Binder substitutions against a Siphovirus-type tail protein

The starting design was a 94-residue helical minibinder that sat with its third helix across the target and its first helix alongside. The target was a Siphovirus-type tail component RIFT-related domain-containing protein from Staphylococcaceae, possibly a single domain of it. All structures and outcomes here were computed, and none was measured in an experiment.

Target sequence: MSNNIRAGFYFNDKHSSEFDIRLSGVLTLPPEIKKITDSVPHMNGDYDFTFMYGAPKYNNRQIDVDCFILCDHNQNMAQTENEIINWLYGTPFIKLTFDHQENREYTAKLESISFEEPDYNMRRLSFKLQFEAKPFAYDIMQEKEVL

Starting design: SESEEYEEEFEERVRKEFKPSPADRLIARILYRLFLKREGQSEPESRKEFNRIYIRVIRSLRRFKAYAAKRKKEFNPDDEEKIEEEVKEWLKEN

Folding the sequences together gives this model.
């Protein structure tokens, strides 16, 4: 029987499959450009000096990951939440990779984790992760930083 | 030859990326050789192919380690044949 390869991620020395985590969505927006602006009294709008010194600088980006686990009948759902928190929370910026973006290595840390009310009948534990990531990823195929 | 350079670079990348245990290094090497063999090759034919194989190895290594951790499997780096058989069996399903 062929297995469908489910999307997952690697963070803090573990792959999400160790916890049977499945991804329902990953949102990776490009980083915002740091704007350098100034205002003049009695003038509508601001002057924009963002490119005065050449290439712009970028803010860290946000990566949102929607996750769920279909827990086994014997699995303690509250214990599972605690194990996930202990695994993901409280790291410095470290490597984050996604199975659907196999070229890209982000440098990120977990900013927040939000669990939905567990569905005890379906035994579904749904949660959202927000990572703060450095503005550039490393692309292994191109061997360079990319947006 | 450039193939020896690729295998040496592969080993160096794995060492830097993971600071791996001896078993992790062996599993990575087994995966590298198996993926080349599946392409009918003993060495990468280009840097692009090398990078593609490297990505596949790293991804597979991470997933295999997760599989092993879930099943509380431990590997003796001195028993390469057993490790290779376990990796091959895992690849049939993954």
């Amino acid at each position: 029987m062929s297995n469908n390869i489910r999307a997952g991620f690697y963070f803090n020395d573990k792959h999400s499959s160790e916890f049977d985590i499945r991804l329902s969505g990953v949102l990776t927006l490009p980083p915002e450009i740091k704007k350098i602006t100034d205002s003049v009294p009695h003038m509508n709008g601001d002057y924009d000096f963002t490119f005065m010194y050449g290439a712009p600088k970028y803010n860290n980006r946000q990566i949102d990951v929607d996750c769920f686990i279909l827990c086994d009948h014997n699995q303690n759902m509250a214990q599972t939440e605690n194990e996930i928190i202990n695994w993901l929370y409280g790291t410095p910026f470290i490597k984050l990779t996604f199975d659907h973006q196999e070229n890209r290595e982000y440098t990120a840390k977990l900013e927040s984790i939000s669990f939905e009310e567990p569905d005890y009948n379906m035994r579904r534990l749904s949660f959202k992760l927000q990572f703060e990531a450095k503005p550039f990823a490393y692309d292994i195929m191109q061997e360079k930083e990319v947006l | 030859s450039e193939s020896e350079e690729y295998e040496e670079e592969f080993e160096e990348r794995v060492r830097k990326e993971f600071k791996p245990s001896p078993a992790d290094r062996l599993i990575a090497r087994i995966l590298y050789r198996l993926f080349l063999k599946r392409e009918g090759q003993s060495e990468p034919e280009s840097r692009k192919e090398f990078n593609r194989i490297y990505i596949r190895v790293i991804r597979s290594l991470r997933r295999f380690k997760a599989y092993a951790a879930k099943r509380k499997k431990e590997f003796n780096p001195d028993d390469e044949e057993k490790i290779e058989e376990e990796v091959k069996e895992w690849l049939k399903e993954n």

On helix 3, binder K48, N51, Y54 and I55 lay against the target loop carrying I140 and M141, with I55 also reaching target E102 and N103. Binder R47, R59, R63 and K70 formed salt bridges with target E143, E102, D99 and D20, respectively. Binder R62 rested on target Y10, and binder A66 and A69 on target E18. From helix 1, binder R13 paired with target E143 and binder E17 with target K95.

Each round was compared with the parent sequence, the best design up to that point. Substitutions always refer to the binder.

Round 1. R52Y+K70E ranked far worse and yielded no reliable pose. In the parent, helix 3 residue R52 only grazed target M141, whereas K70 lay on target E18 and paired with D20. A glutamate facing those acids would probably be repelled, although the tyrosine could also have contributed.

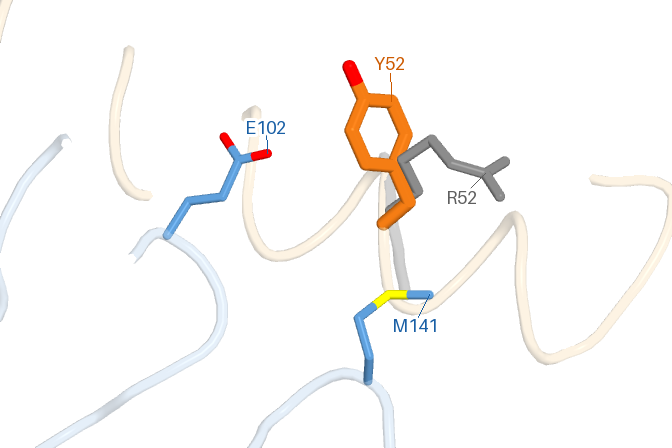
R52Y overlaid on the parent's pose near target E102 and M141, with the old side chain gray, the new one orange and target residues blue. Here and below, any dashes link polar atoms that lie close in one sampled model; the discussion ignores those that don't recur across predictions.

Round 2. With R47E+R63E+A66L, predicted affinity decreased sharply, and the binder could not be placed with confidence. Both helix 3 arginines had formed salt bridges, R47 with target E143 and R63 with target D99, so the substitutions aimed acid at acid. Leucine also added bulk where A66 met target E18. Any of the three could have been responsible.

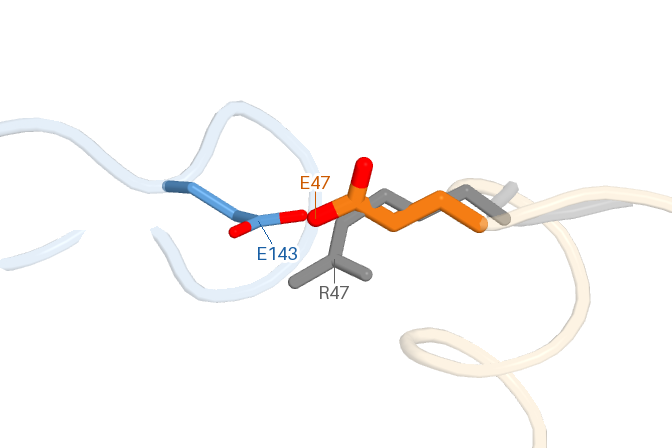
R47E overlaid on the parent's pose beside target E143.

Round 3. R52K+R63F+A69T was far inferior by the score, with no dependable model of the complex. Phenylalanine could offer target D99 neither the charge nor the hydrogen bonding of R63. The other substitutions altered a faint contact with target M141 and the packing on target E18, and their shares in the loss remained unknown.

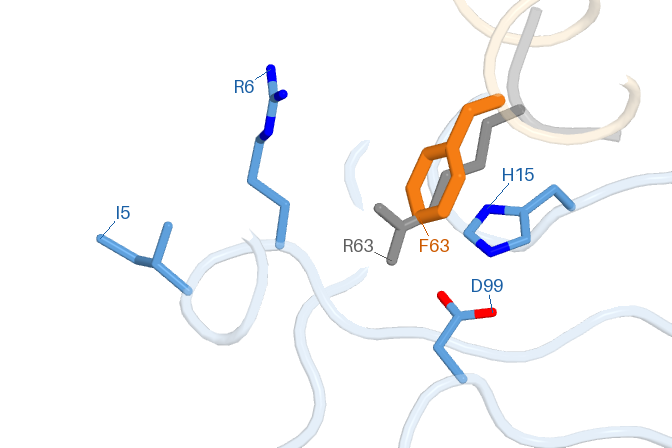
R63F with target I5, R6, H15 and D99.

Round 4. P20G+E93N ranked better and became the parent sequence. Neither loop position 20 nor helix 4 position 93 held a steady target contact, before or after. Elsewhere, binder R59 gained packing on target E102, while binder E9 came near the like-charged target E143. A more flexible loop or a less negative binder may have helped, but the contacts did not explain the gain.

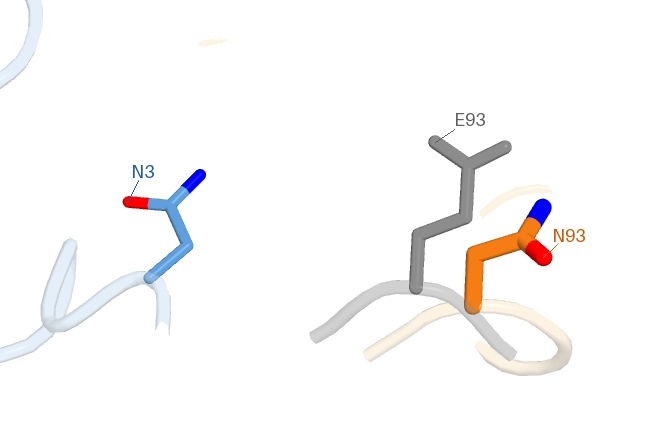
E93N with target N3.

Round 5. E17K+R62K+K70P was predicted to be very harmful, leaving the binding pose uncertain. It reversed the helix 1 charge paired with target K95 and replaced R62, which touched target Y10 and hydrogen-bonded to T97. Proline removed the salt bridge to target D20 and may also have distorted helix 3, since it lacks a backbone hydrogen-bond donor.

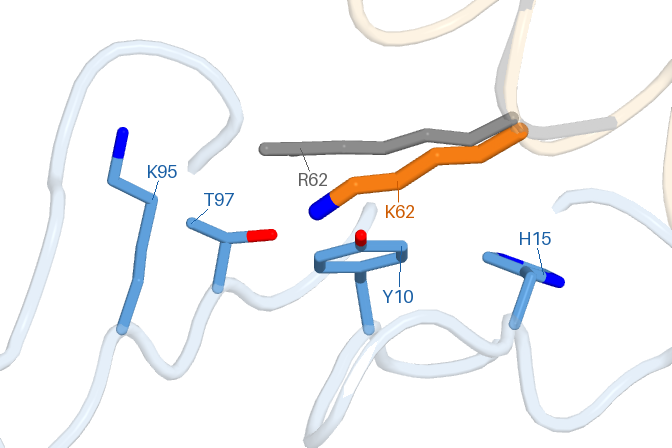
R62K overlaid on the parent's pose among target Y10, H15, K95 and T97.

Round 6. E45P+A69S+K88E left the ranking about level, so the parent stayed. Serine kept the packing of A69 on target E18 and added a hydrogen bond to it, with no evident net benefit. Position 45 in a loop and position 88 on helix 4 had no lasting target contact in either design.

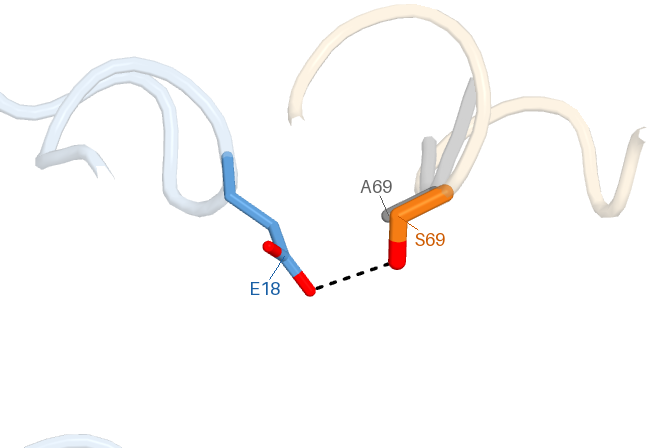
A69S beside target E18.

Round 7. Predicted affinity decreased steeply with R13K+A66Y+A69L, and no trustworthy pose emerged. The parent's A66 sat against target S17 and E18, and A69 against E18, so larger side chains may have kept helix 3 from seating. Lysine preserved the charge of R13 but had less reach toward target E143.

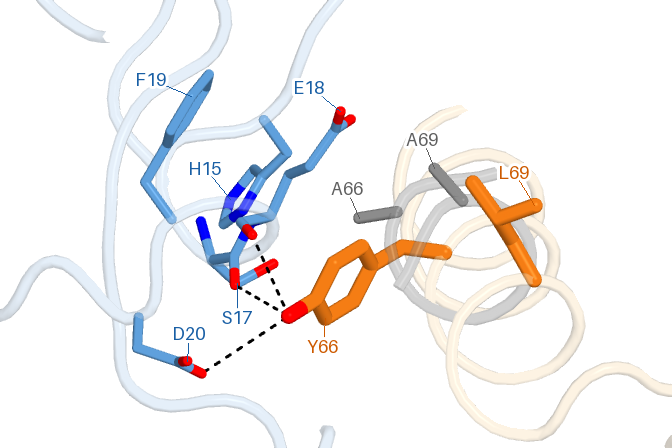
A66Y and A69L with target H15, S17, E18, F19 and D20.

Round 8. E17K+R52A ranked worse. Position 17 traded its salt bridge with target K95 for one with target E105, and alanine, like R52, only brushed target M141. Binder K48 lost its packing on M141, which may have cost something, although binder R62 also moved away from the like-charged K95. Because this variant still had a pose, E17K alone seemed unlikely to explain round 5.

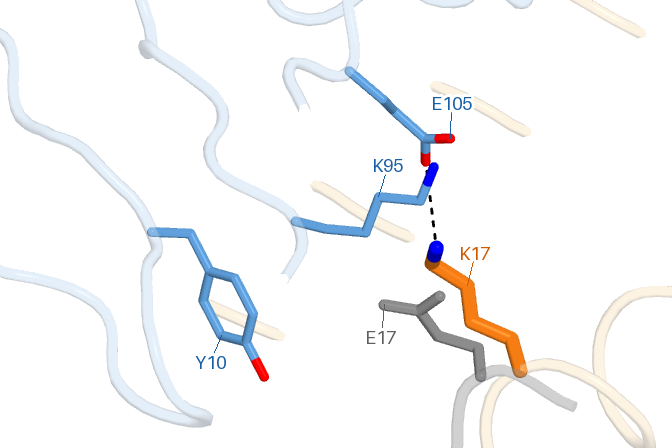
E17K with target Y10, K95 and E105.

Round 9. I55L+K65R was predicted to be harmless but no improvement, and was not kept. Leucine retained the contacts with target N103, I140 and M141 while losing E102. Farther along helix 3, R65 turned a marginal contact with target D13 into a salt bridge. Binder R52 gained packing on M141 and binder R63 paired with E102, but binder N51 lost its hydrogen bond to the I140 backbone. These changes may have offset one another.

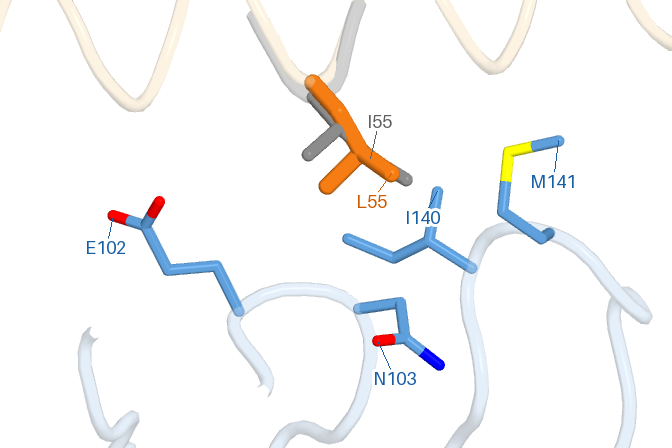
I55L among target E102, N103, I140 and M141.

Round 10. E8R+E17A+R63Y ranked about the same, and the parent was retained. On helix 1, position 8 stayed clear of the target, and alanine gave up the salt bridge to target K95. Tyrosine replaced the R63 salt bridge with hydrogen bonds to target D99 and the R6 backbone, while packing on I5, H15 and D99. A hydrogen-bond donor at 63 might therefore matter more than charge, which would fit the losses in variants carrying glutamate or phenylalanine.

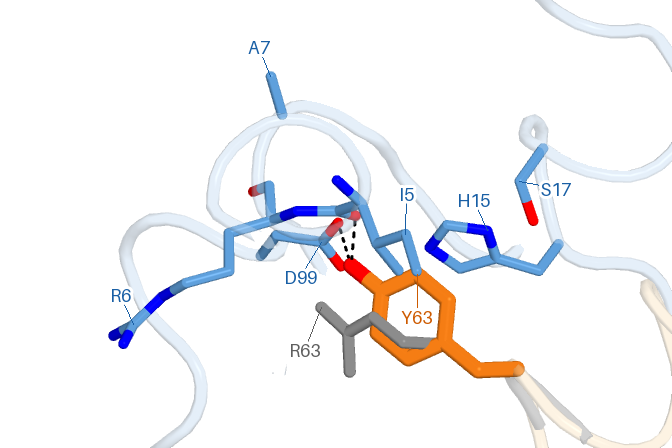
R63Y with target I5, R6, A7, H15, S17 and D99.

Round 11. Y54Q+R62Q+K70R made little difference to predicted affinity and was not carried forward. Glutamine at 54 lost a light touch on target I140. Q62 stayed on target Y10, shedding both the T97 hydrogen bond and the proximity to positive K95. R70 kept the salt bridge with target D20, consistent with a preference for positive charge there. Binder R59 traded its packing and salt bridge at target E102 for contacts with T97 and the E102 backbone, and binder R13 gained a salt bridge with target E105.

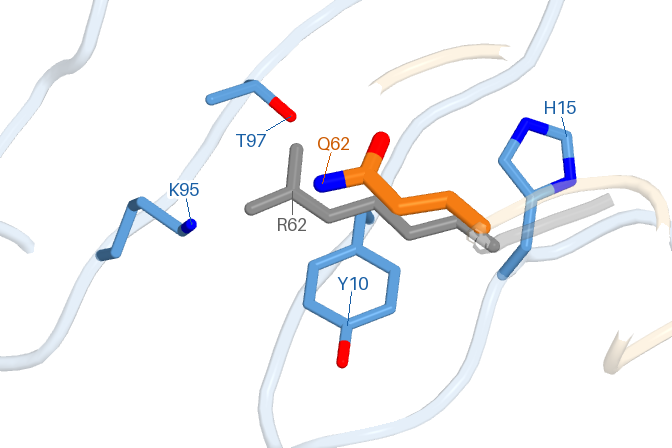
R62Q among target Y10, H15, K95 and T97.

Round 12. R13H+I55V+A66F ranked far below the parent, without a convincing pose. Histidine, shorter and mostly neutral, was a poor replacement for the arginine paired with target E143. Valine offered less surface than I55 to the patch around target I140 and M141. Phenylalanine again put a large group against target S17 and E18, though its effect was not isolated.

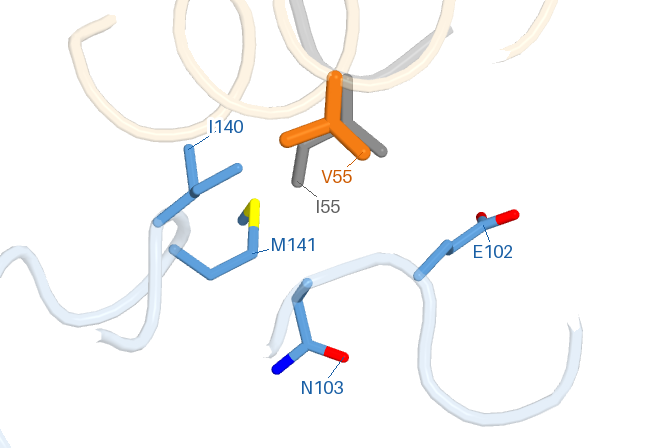
I55V overlaid on the parent's pose among target E102, N103, I140 and M141.

Round 13. R52I+A69V was level with the parent by the score and was set aside. Isoleucine settled onto target M141, which arginine had hardly reached, and valine rested on target E18 as alanine had. Position 69 thus appeared to have room for modest growth, making the similarly sized threonine a less likely cause of the round 3 loss.

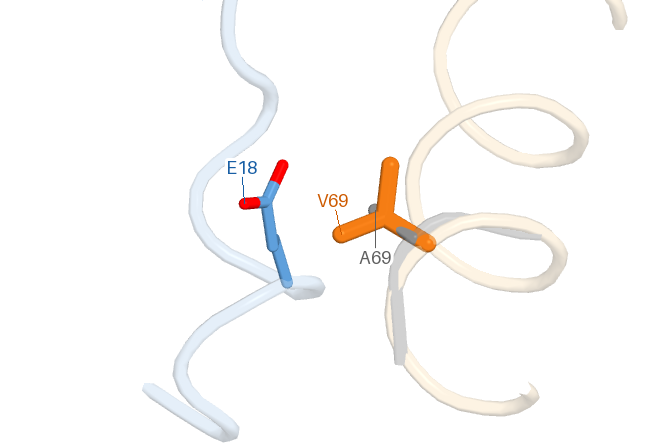
A69V beside target E18.

Round 14. R59F+K65H+A66L produced a large decrease in predicted affinity and no well-defined pose. Phenylalanine put a bulky nonpolar ring where R59 had paired with target E102, while histidine altered only a slight contact with target D13. Crowding at 59 was possible, but A66L, shared with round 2, was also a suspect.

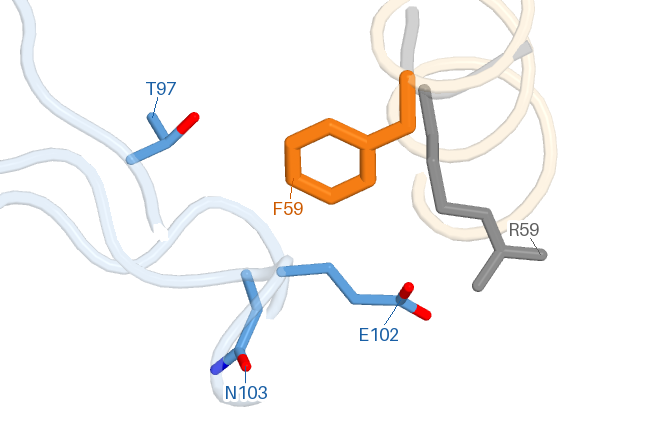
R59F overlaid on the parent's pose near target T97, E102 and N103.

Round 15. K48M+A66N ranked much worse. Methionine scarcely reached target M141, on which K48 had packed. Asparagine kept contact with target S17 and E18 and added hydrogen bonds to S17 and the E18 backbone, yet binder A69 came off E18. This suggested that even a well-bonded side chain at 66 could prop the helix away, although K48M may have shared the cost.

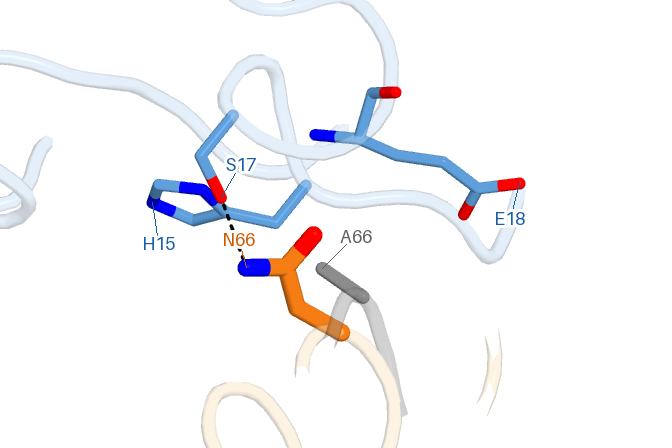
A66N with target H15, S17 and E18.

Round 16. R52M+V57T was predicted to be harmless, with no gain to justify replacing the parent. Methionine packed on target M141 more fully than R52 had, while helix 3 position 57 remained out of steady contact. As in round 13, extra nonpolar contact from position 52 brought no apparent reward.

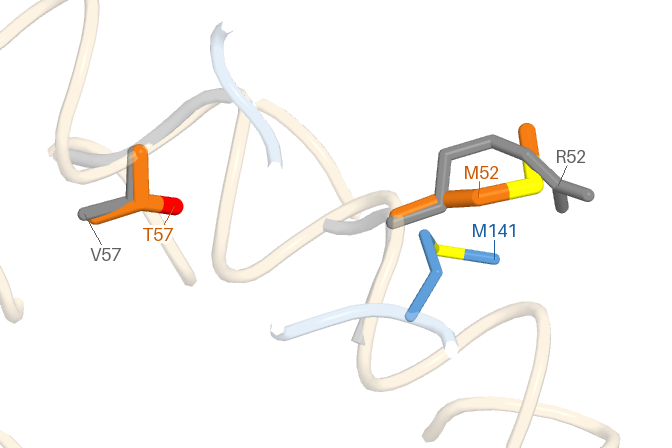
R52M and V57T with target M141.

Round 17. Predicted affinity increased with N51L+R59S+V87I, which became the parent sequence. Leucine lost the hydrogen bonds of N51 to target E143 and the I140 backbone but kept the packing on M141 and E143, where a nonpolar side chain may be cheaper to bury. Serine still touched target E102, and binder R63 took over the salt bridge to it. Helix 4 position 87 had no steady target contact either way. No substitution could be credited alone, but the result suggested that a lost salt bridge at 59 did not by itself explain round 14.

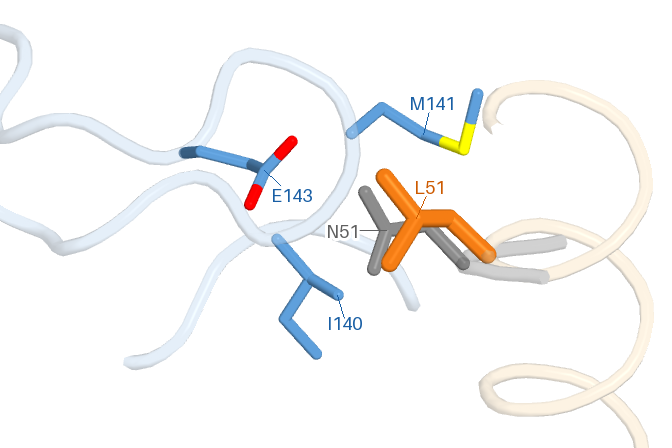
N51L with target I140, M141 and E143.

Round 18. V14A+F18V ranked about equally with the new parent and was not adopted. Neither helix 1 position 14 nor loop position 18 engaged the target steadily, before or after. Binder K19 gained a salt bridge with target D13, without a visible advantage.

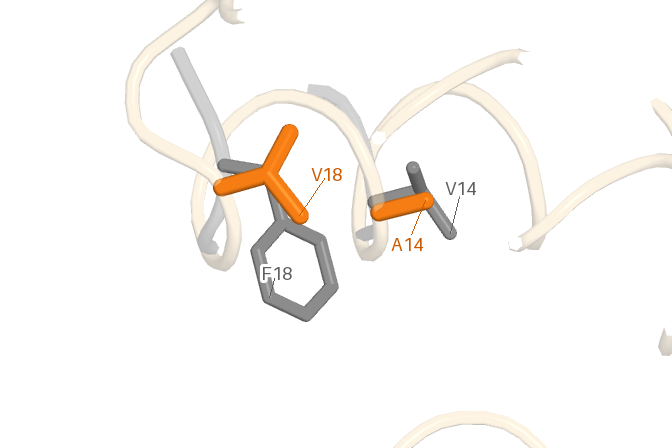
V14A and F18V, with no target residue close enough to be drawn.

The best design was that of round 17, carrying P20G+N51L+R59S+V87I+E93N. It ranked far better than the start, and its predicted interface was confident.

Final design: SESEEYEEEFEERVRKEFKGSPADRLIARILYRLFLKREGQSEPESRKEFLRIYIRVISSLRRFKAYAAKRKKEFNPDDEEKIEEEIKEWLKNN

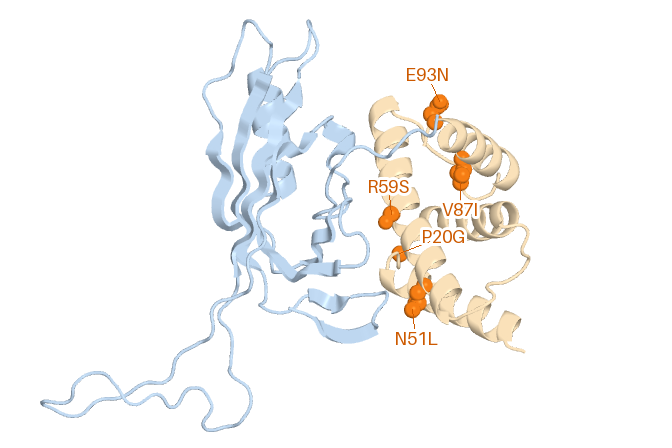
The final complex, with the target pale blue, the binder pale orange and side chains that differ from the start as orange spheres.

The predictions favored an interface carried by helix 3, with nonpolar packing around target I140 and M141 and positive partners for the surrounding acids. Binder L51 and isoleucine or leucine at 55 suited that patch, flanked by K48. Binder R13 and R47 served target E143, and lysine or arginine at 70 served target D20. Position 63 favored a hydrogen-bond donor toward target D99, either tyrosine or an arginine that could also reach E102. Serine suited 59, arginine or glutamine could cover target Y10 from 62, and alanine, serine or valine fitted at 69.

The most consistent preference was for alanine at 66, against target S17 and E18: every variant that enlarged it ranked far worse, though always with other substitutions present. With the same caveat, the predictions argued against acids at 47, 63 or 70, proline at 70, phenylalanine at 59 or 63, and replacing R13. Added contacts with target D13, or from position 52 to target M141, brought no predicted gain.